Student: What is the target, and where does the binder sit?

Tutor: It is PCQ3_69, a Streptomyces protein. The site is a largely helical surface with flanking loops, rich in arginine, lysine and aromatic residues. All structures and binding outcomes here are computational estimates, not measurements.

Student: The target sequence is MQEALTPELNPQCGNPECSNTITDPKRRKFCCRTCTNRANYLRRGGKEYIYAVFLDKRYGLTMEAYQALVADHAGRCAICNDAPEQRLHIDHDHKSGVVRGLLCRGCNHALGNALDDPARLRAMADYLERHQQSAA

The starting minibinder is DRRRRRREIRRFLRDYEEHAQELFELEYPDGVPLDLTPDQEVALGFVIVNPDTDPDELDDDPDDDGEAFTEEMERAIEELVDEHLGR

Computed backbone of the complex, before any changes:
């Protein structure tokens, strides 16, 4: 029978990436501060958490508010109405900072490359239509 | 100098705004165009949660299972700042 009681001062470190036991009698969950910090980072969601904070800092959006925008758009781009396989980009007015809606990557980049200028966008459309209508 | 470091950390976080939409796309699940090391990820995550962190106030209290700012974290943040401000 190898189920002899382990010493009460010898539990495993709570950091999933660490195999040490806890030998400091004043510690309960982690063997050292480095493991404590790593485990708490992972518990928050790791890189997913960092993304949520930048969403807040850049757009003033909580994850909940973002999810509501996705639901309002039904997962579709506000311009082309496609339901893309990937997540939608957050579009905002660079002058006012106001979030305008959610766009697929293509539409978002098209607006940016056209400098948010409707005249440039109309000229691009006219160019394409001239060549398309001749094929029709 | 501590105020300078805090300003540089905040500036670094602001520069990540240029990449917020790409990070949110999950096309890069590791999500950071800066190719962060694991130590840098932990340090960034800590400073984000604790924006008033004093880099000169290190917590060595072994009675506390809570997270605390360490010299490892300070070095990791300074590396990030140097990499981005030195370019």

What does the binder swap E17D do?

Tutor: The binder's E17 makes a backbone hydrogen bond to target R58. Predicted binding is far weaker, and no reliable pose emerges. Aspartate's shorter reach or poorer helix formation may be responsible.

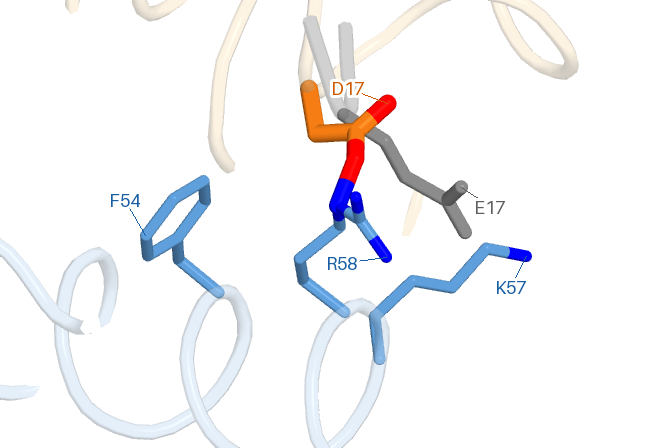
E17D near target F54, K57 and R58, with the old side chain gray, the new one orange and target residues blue. Dashes in these pictures mark polar contacts in a single prediction; the discussion ignores those that don't recur across predictions.

Student: And P29I/E41Q?

Tutor: P29 has no steady contact, while E41 hydrogen-bonds to target Y41, forms a salt bridge with K47 and packs against both. The predicted loss is large, leaving the pose uncertain. Removing E41's charge is a plausible cause, but the swaps cannot be separated.

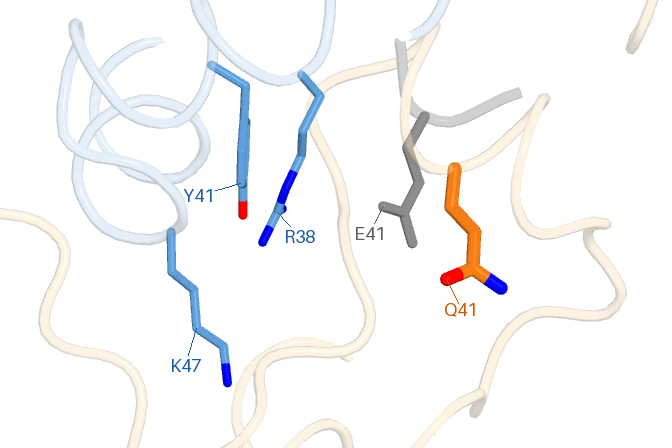
E41Q beside target R38, Y41 and K47.

Student: What about A68V?

Tutor: This loop alanine rests on target R33, and its backbone hydrogen-bonds to N37. Predicted binding is weaker. There is no dependable pose to explain why.

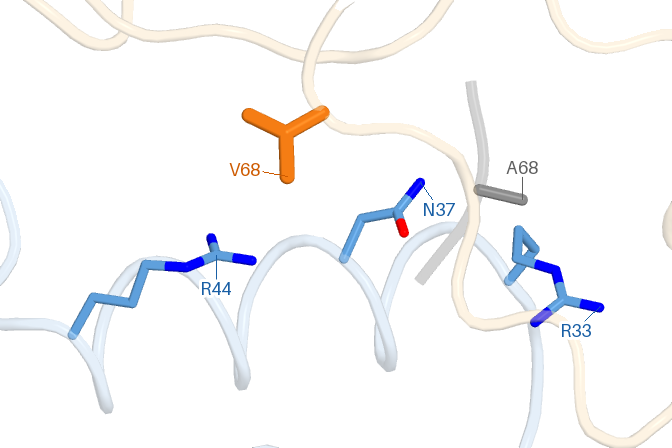
A68V overlaid on the earlier pose, with target R33, N37 and R44.

Student: How does L26D/P38Y fare?

Tutor: L26 makes no consistent contact, and P38 only grazes target R38. The pair brings a large predicted loss and no credible pose. Aspartate could unsettle the first helix, or tyrosine could crowd the interface.

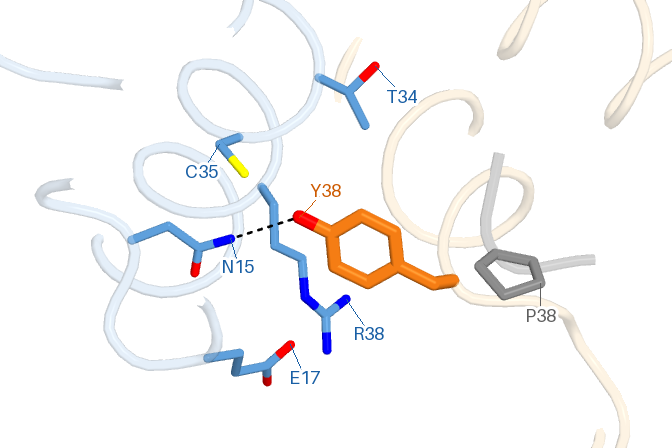
P38Y with target N15, E17, T34, C35 and R38.

Student: What happens with Q21F?

Tutor: Q21 packs against target H89 and hydrogen-bonds to it. Predicted binding is stronger, so this candidate becomes the running best. F21 lies against target R58, whose long side chain probably suits an aromatic neighbor. Binder E17 and D65 also gain salt bridges to target K57 and R28, respectively.

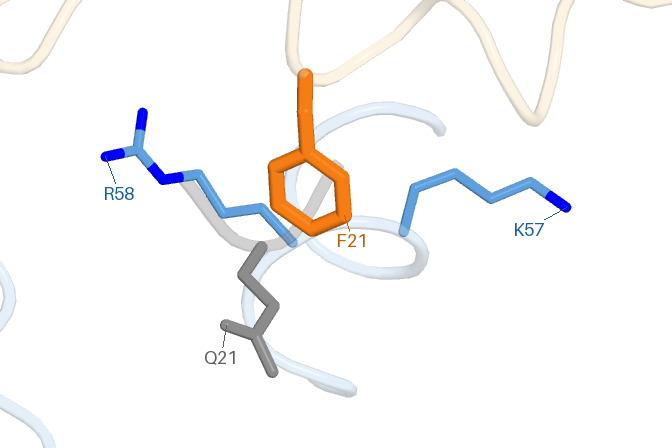
Q21F near target K57 and R58, with the old binder overlaid on the new pose.

Student: On that background, E41D/D64E?

Tutor: E41 holds target Y41 and K47 and now also touches I50; D64 has a backbone hydrogen bond to target R33. Predicted binding falls sharply, with no trustworthy pose. Both charges survive, so side-chain length may matter at either position.

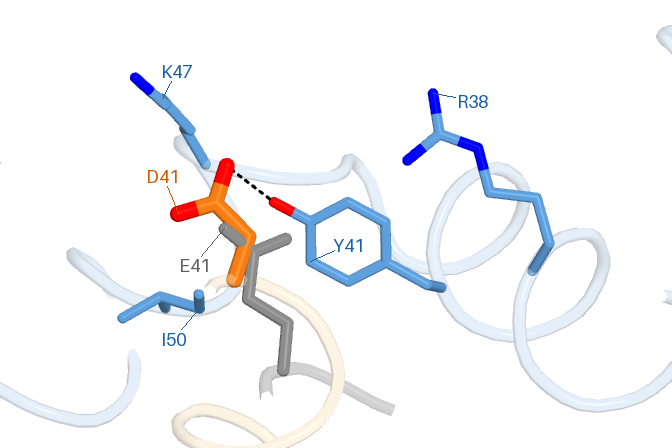
E41D among target R38, Y41, K47 and I50.

Student: What comes of F21L/V49E?

Tutor: F21 leans on target R58, and V49 on target R44 and Y49. A predicted gain makes this the running best. L21 and E49 keep those contacts, and E49 adds a hydrogen bond to Y49. Binder E41 also gains a salt bridge to target R38. Glutamate plausibly suits its basic, polar surroundings, though neither swap can take sole credit.

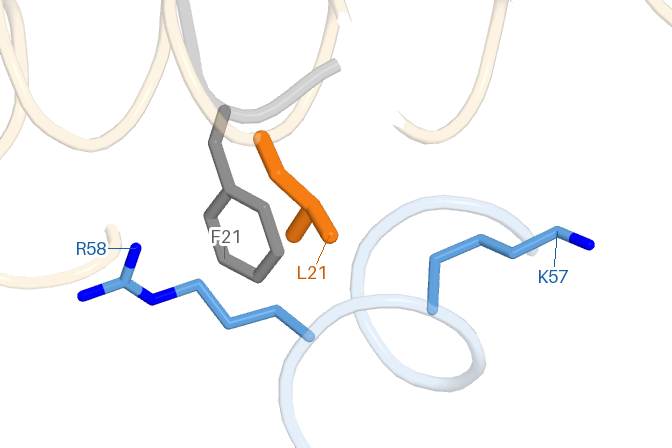
F21L beside target K57 and R58.

Student: And G45L?

Tutor: G45, in the second helix, lightly brushes target Y41, R44, Y49 and I50. Predicted binding is much weaker. Leucine packs on Y41, Y49 and I50, but binder I48 loses its packing on target Y49, as does binder E49 on target R44, despite a new salt bridge there. The added bulk probably disturbs a close fit.

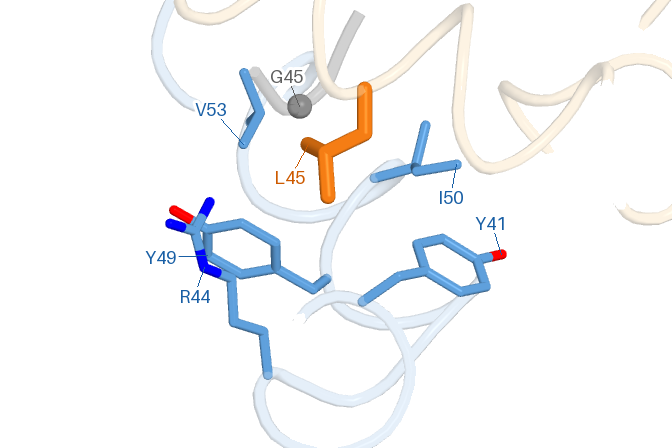
G45L among target Y41, R44, Y49, I50 and V53.

Student: What does A68G do?

Tutor: A68 still touches target R33 and N37. The result is a predicted loss. Glycine keeps the backbone bond to N37 but gives up the packing on R33, and several salt bridges rearrange. Losing the methyl group may also loosen the loop.

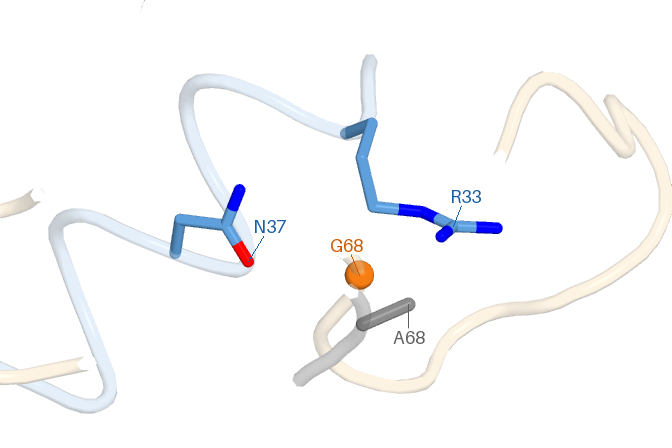
A68G with target R33 and N37.

Student: How about E67W/T70P?

Tutor: E67 packs on target N37 and N40 and pairs with R44, while T70 rests on target R33. This candidate shows a large predicted loss and cannot be placed reliably. Tryptophan's bulk or proline's rigidity could distort the loop.

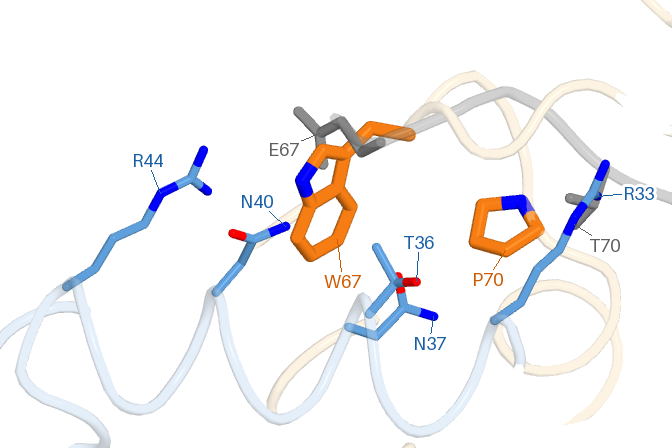
E67W/T70P near target R33, T36, N37, N40 and R44.

Student: And I48D?

Tutor: I48 nestles against target Y49 and V53. Predicted binding drops steeply, and no convincing pose remains. A charge is probably costly on this nonpolar patch, however basic the wider site is.

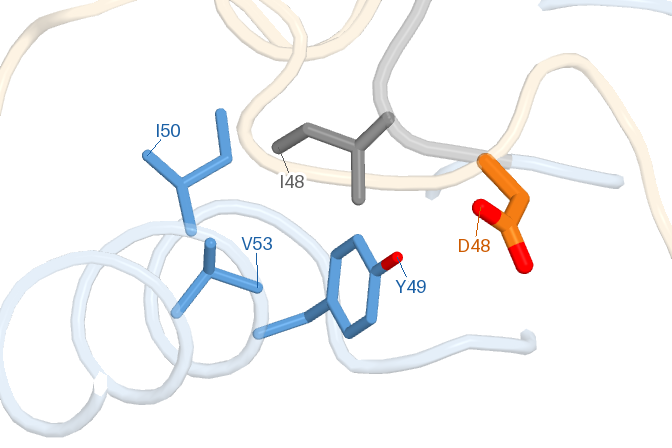
I48D overlaid on the earlier pose, with target Y49, I50 and V53.

Student: What about P29V?

Tutor: P29 still lacks a steady partner. Predicted binding is far stronger, and this becomes the running best. V29 packs on target R87 and H89 and forms a backbone-to-backbone hydrogen bond with R87, possibly through the amide hydrogen that proline lacks. The pose shifts too: binder E25 reaches target F54, binder E27 and Y28 engage target K47, and binder L21 leaves target R58. Isoleucine also has that hydrogen, so the earlier P29I/E41Q loss may reflect its size, E41Q or the different background.

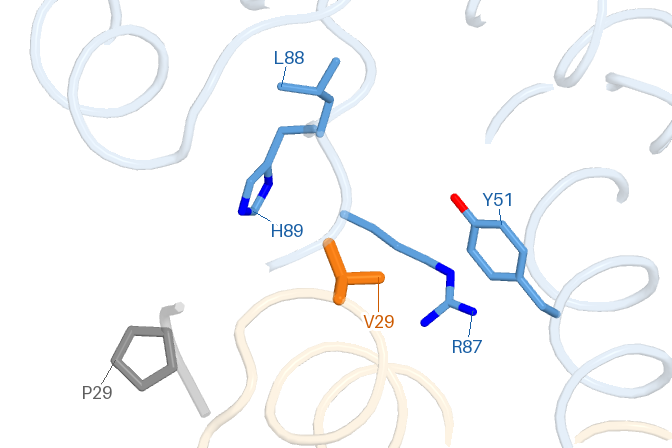
P29V near target Y51, R87, L88 and H89, with the old binder overlaid on the new pose.

Student: From there, E67V?

Tutor: E67 touches target N40 and forms a salt bridge with R44. Predicted binding is essentially unchanged, so the running best stays. Valine packs on N37 and N40, suggesting that the bridge is dispensable here.

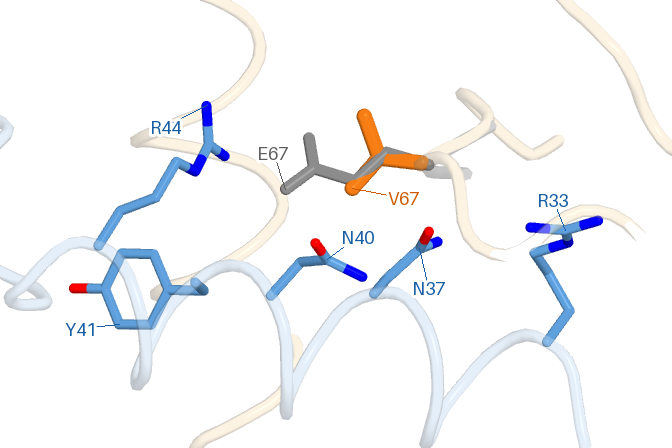
E67V with target R33, N37, N40, Y41 and R44.

Student: What does A68V do on this background?

Tutor: A68 retains its packing on target R33 and its backbone bond to N37. This time predicted binding holds level, and the swap is not kept. Valine preserves both contacts. Given its earlier loss, tolerance seems to depend on the rest of the interface.

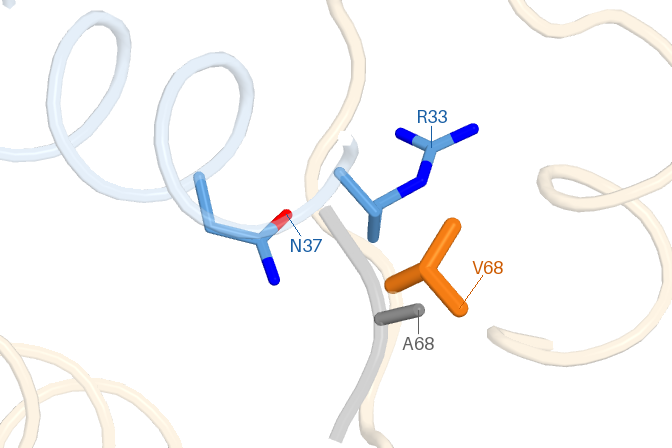
A68V beside target R33 and N37.

Student: And F24H?

Tutor: F24 now sits among target K47, I50, Y51 and F54. Predicted binding weakens. Histidine reaches only I50 and F54, and binder E27 and Y28 lose their hold on target K47. A smaller, more polar ring probably fills this patch less well.

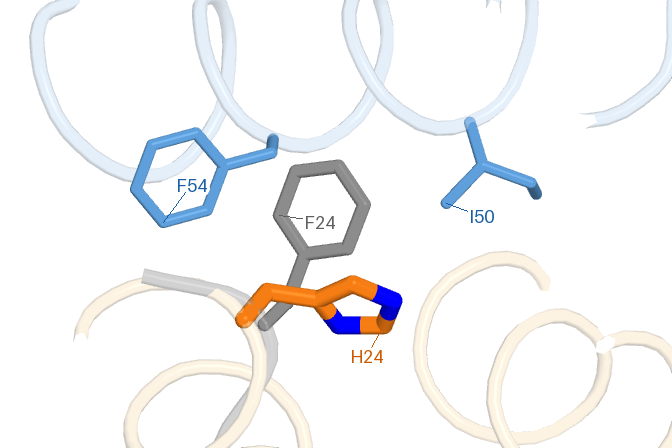
F24H near target I50 and F54, with the old binder overlaid on the new pose.

Student: What about V29T/P62E?

Tutor: V29 contacts target R87 and H89, while P62 skims target K26 and R27. Predicted binding is about the same, and the running best stands. T29 keeps valine's packing and backbone bond, probably because their shapes are similar. E62 finds no stable partner.

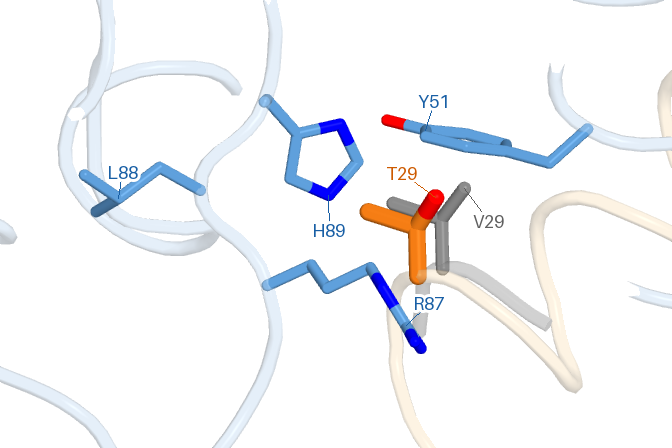
V29T with target Y51, R87, L88 and H89.

Student: Which design is best overall?

Tutor: The one carrying Q21L/P29V/V49E, with a confidently modelled interface and far stronger predicted binding than the start. Its sequence is DRRRRRREIRRFLRDYEEHALELFELEYVDGVPLDLTPDQEVALGFVIENPDTDPDELDDDPDDDGEAFTEEMERAIEELVDEHLGR

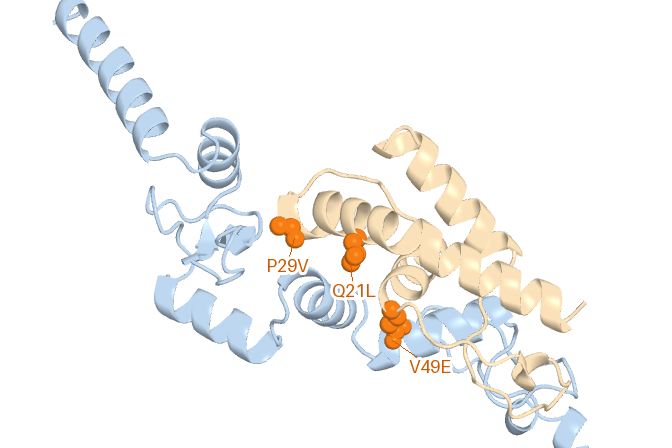
The final complex, with the target pale blue, the binder pale orange and side chains that differ from the start as orange spheres.

Student: So what does this target want from a binder?

Tutor: The predictions favor nonpolar packing bordered by acidic residues. In the first helix, that means L21 against target F54, phenylalanine at 24 against target I50, Y51 and F54, and valine or probably threonine at 29, with its backbone bonded to target R87. In the second, they favor tiny G45 and hydrophobic I48 by target I50 and V53.

Binder E17, E41 and E49 pair with target K57, R38 and K47, and R44, respectively, though the evidence at 41 and 49 comes from combined swaps. In the loop, alanine at 68 suits target R33 and N37, while position 67 can do without its charge.

The predictions argue against aspartate at binder positions 17 and 48, histidine at 24, proline at 29, bulk at 45 and glycine at 68.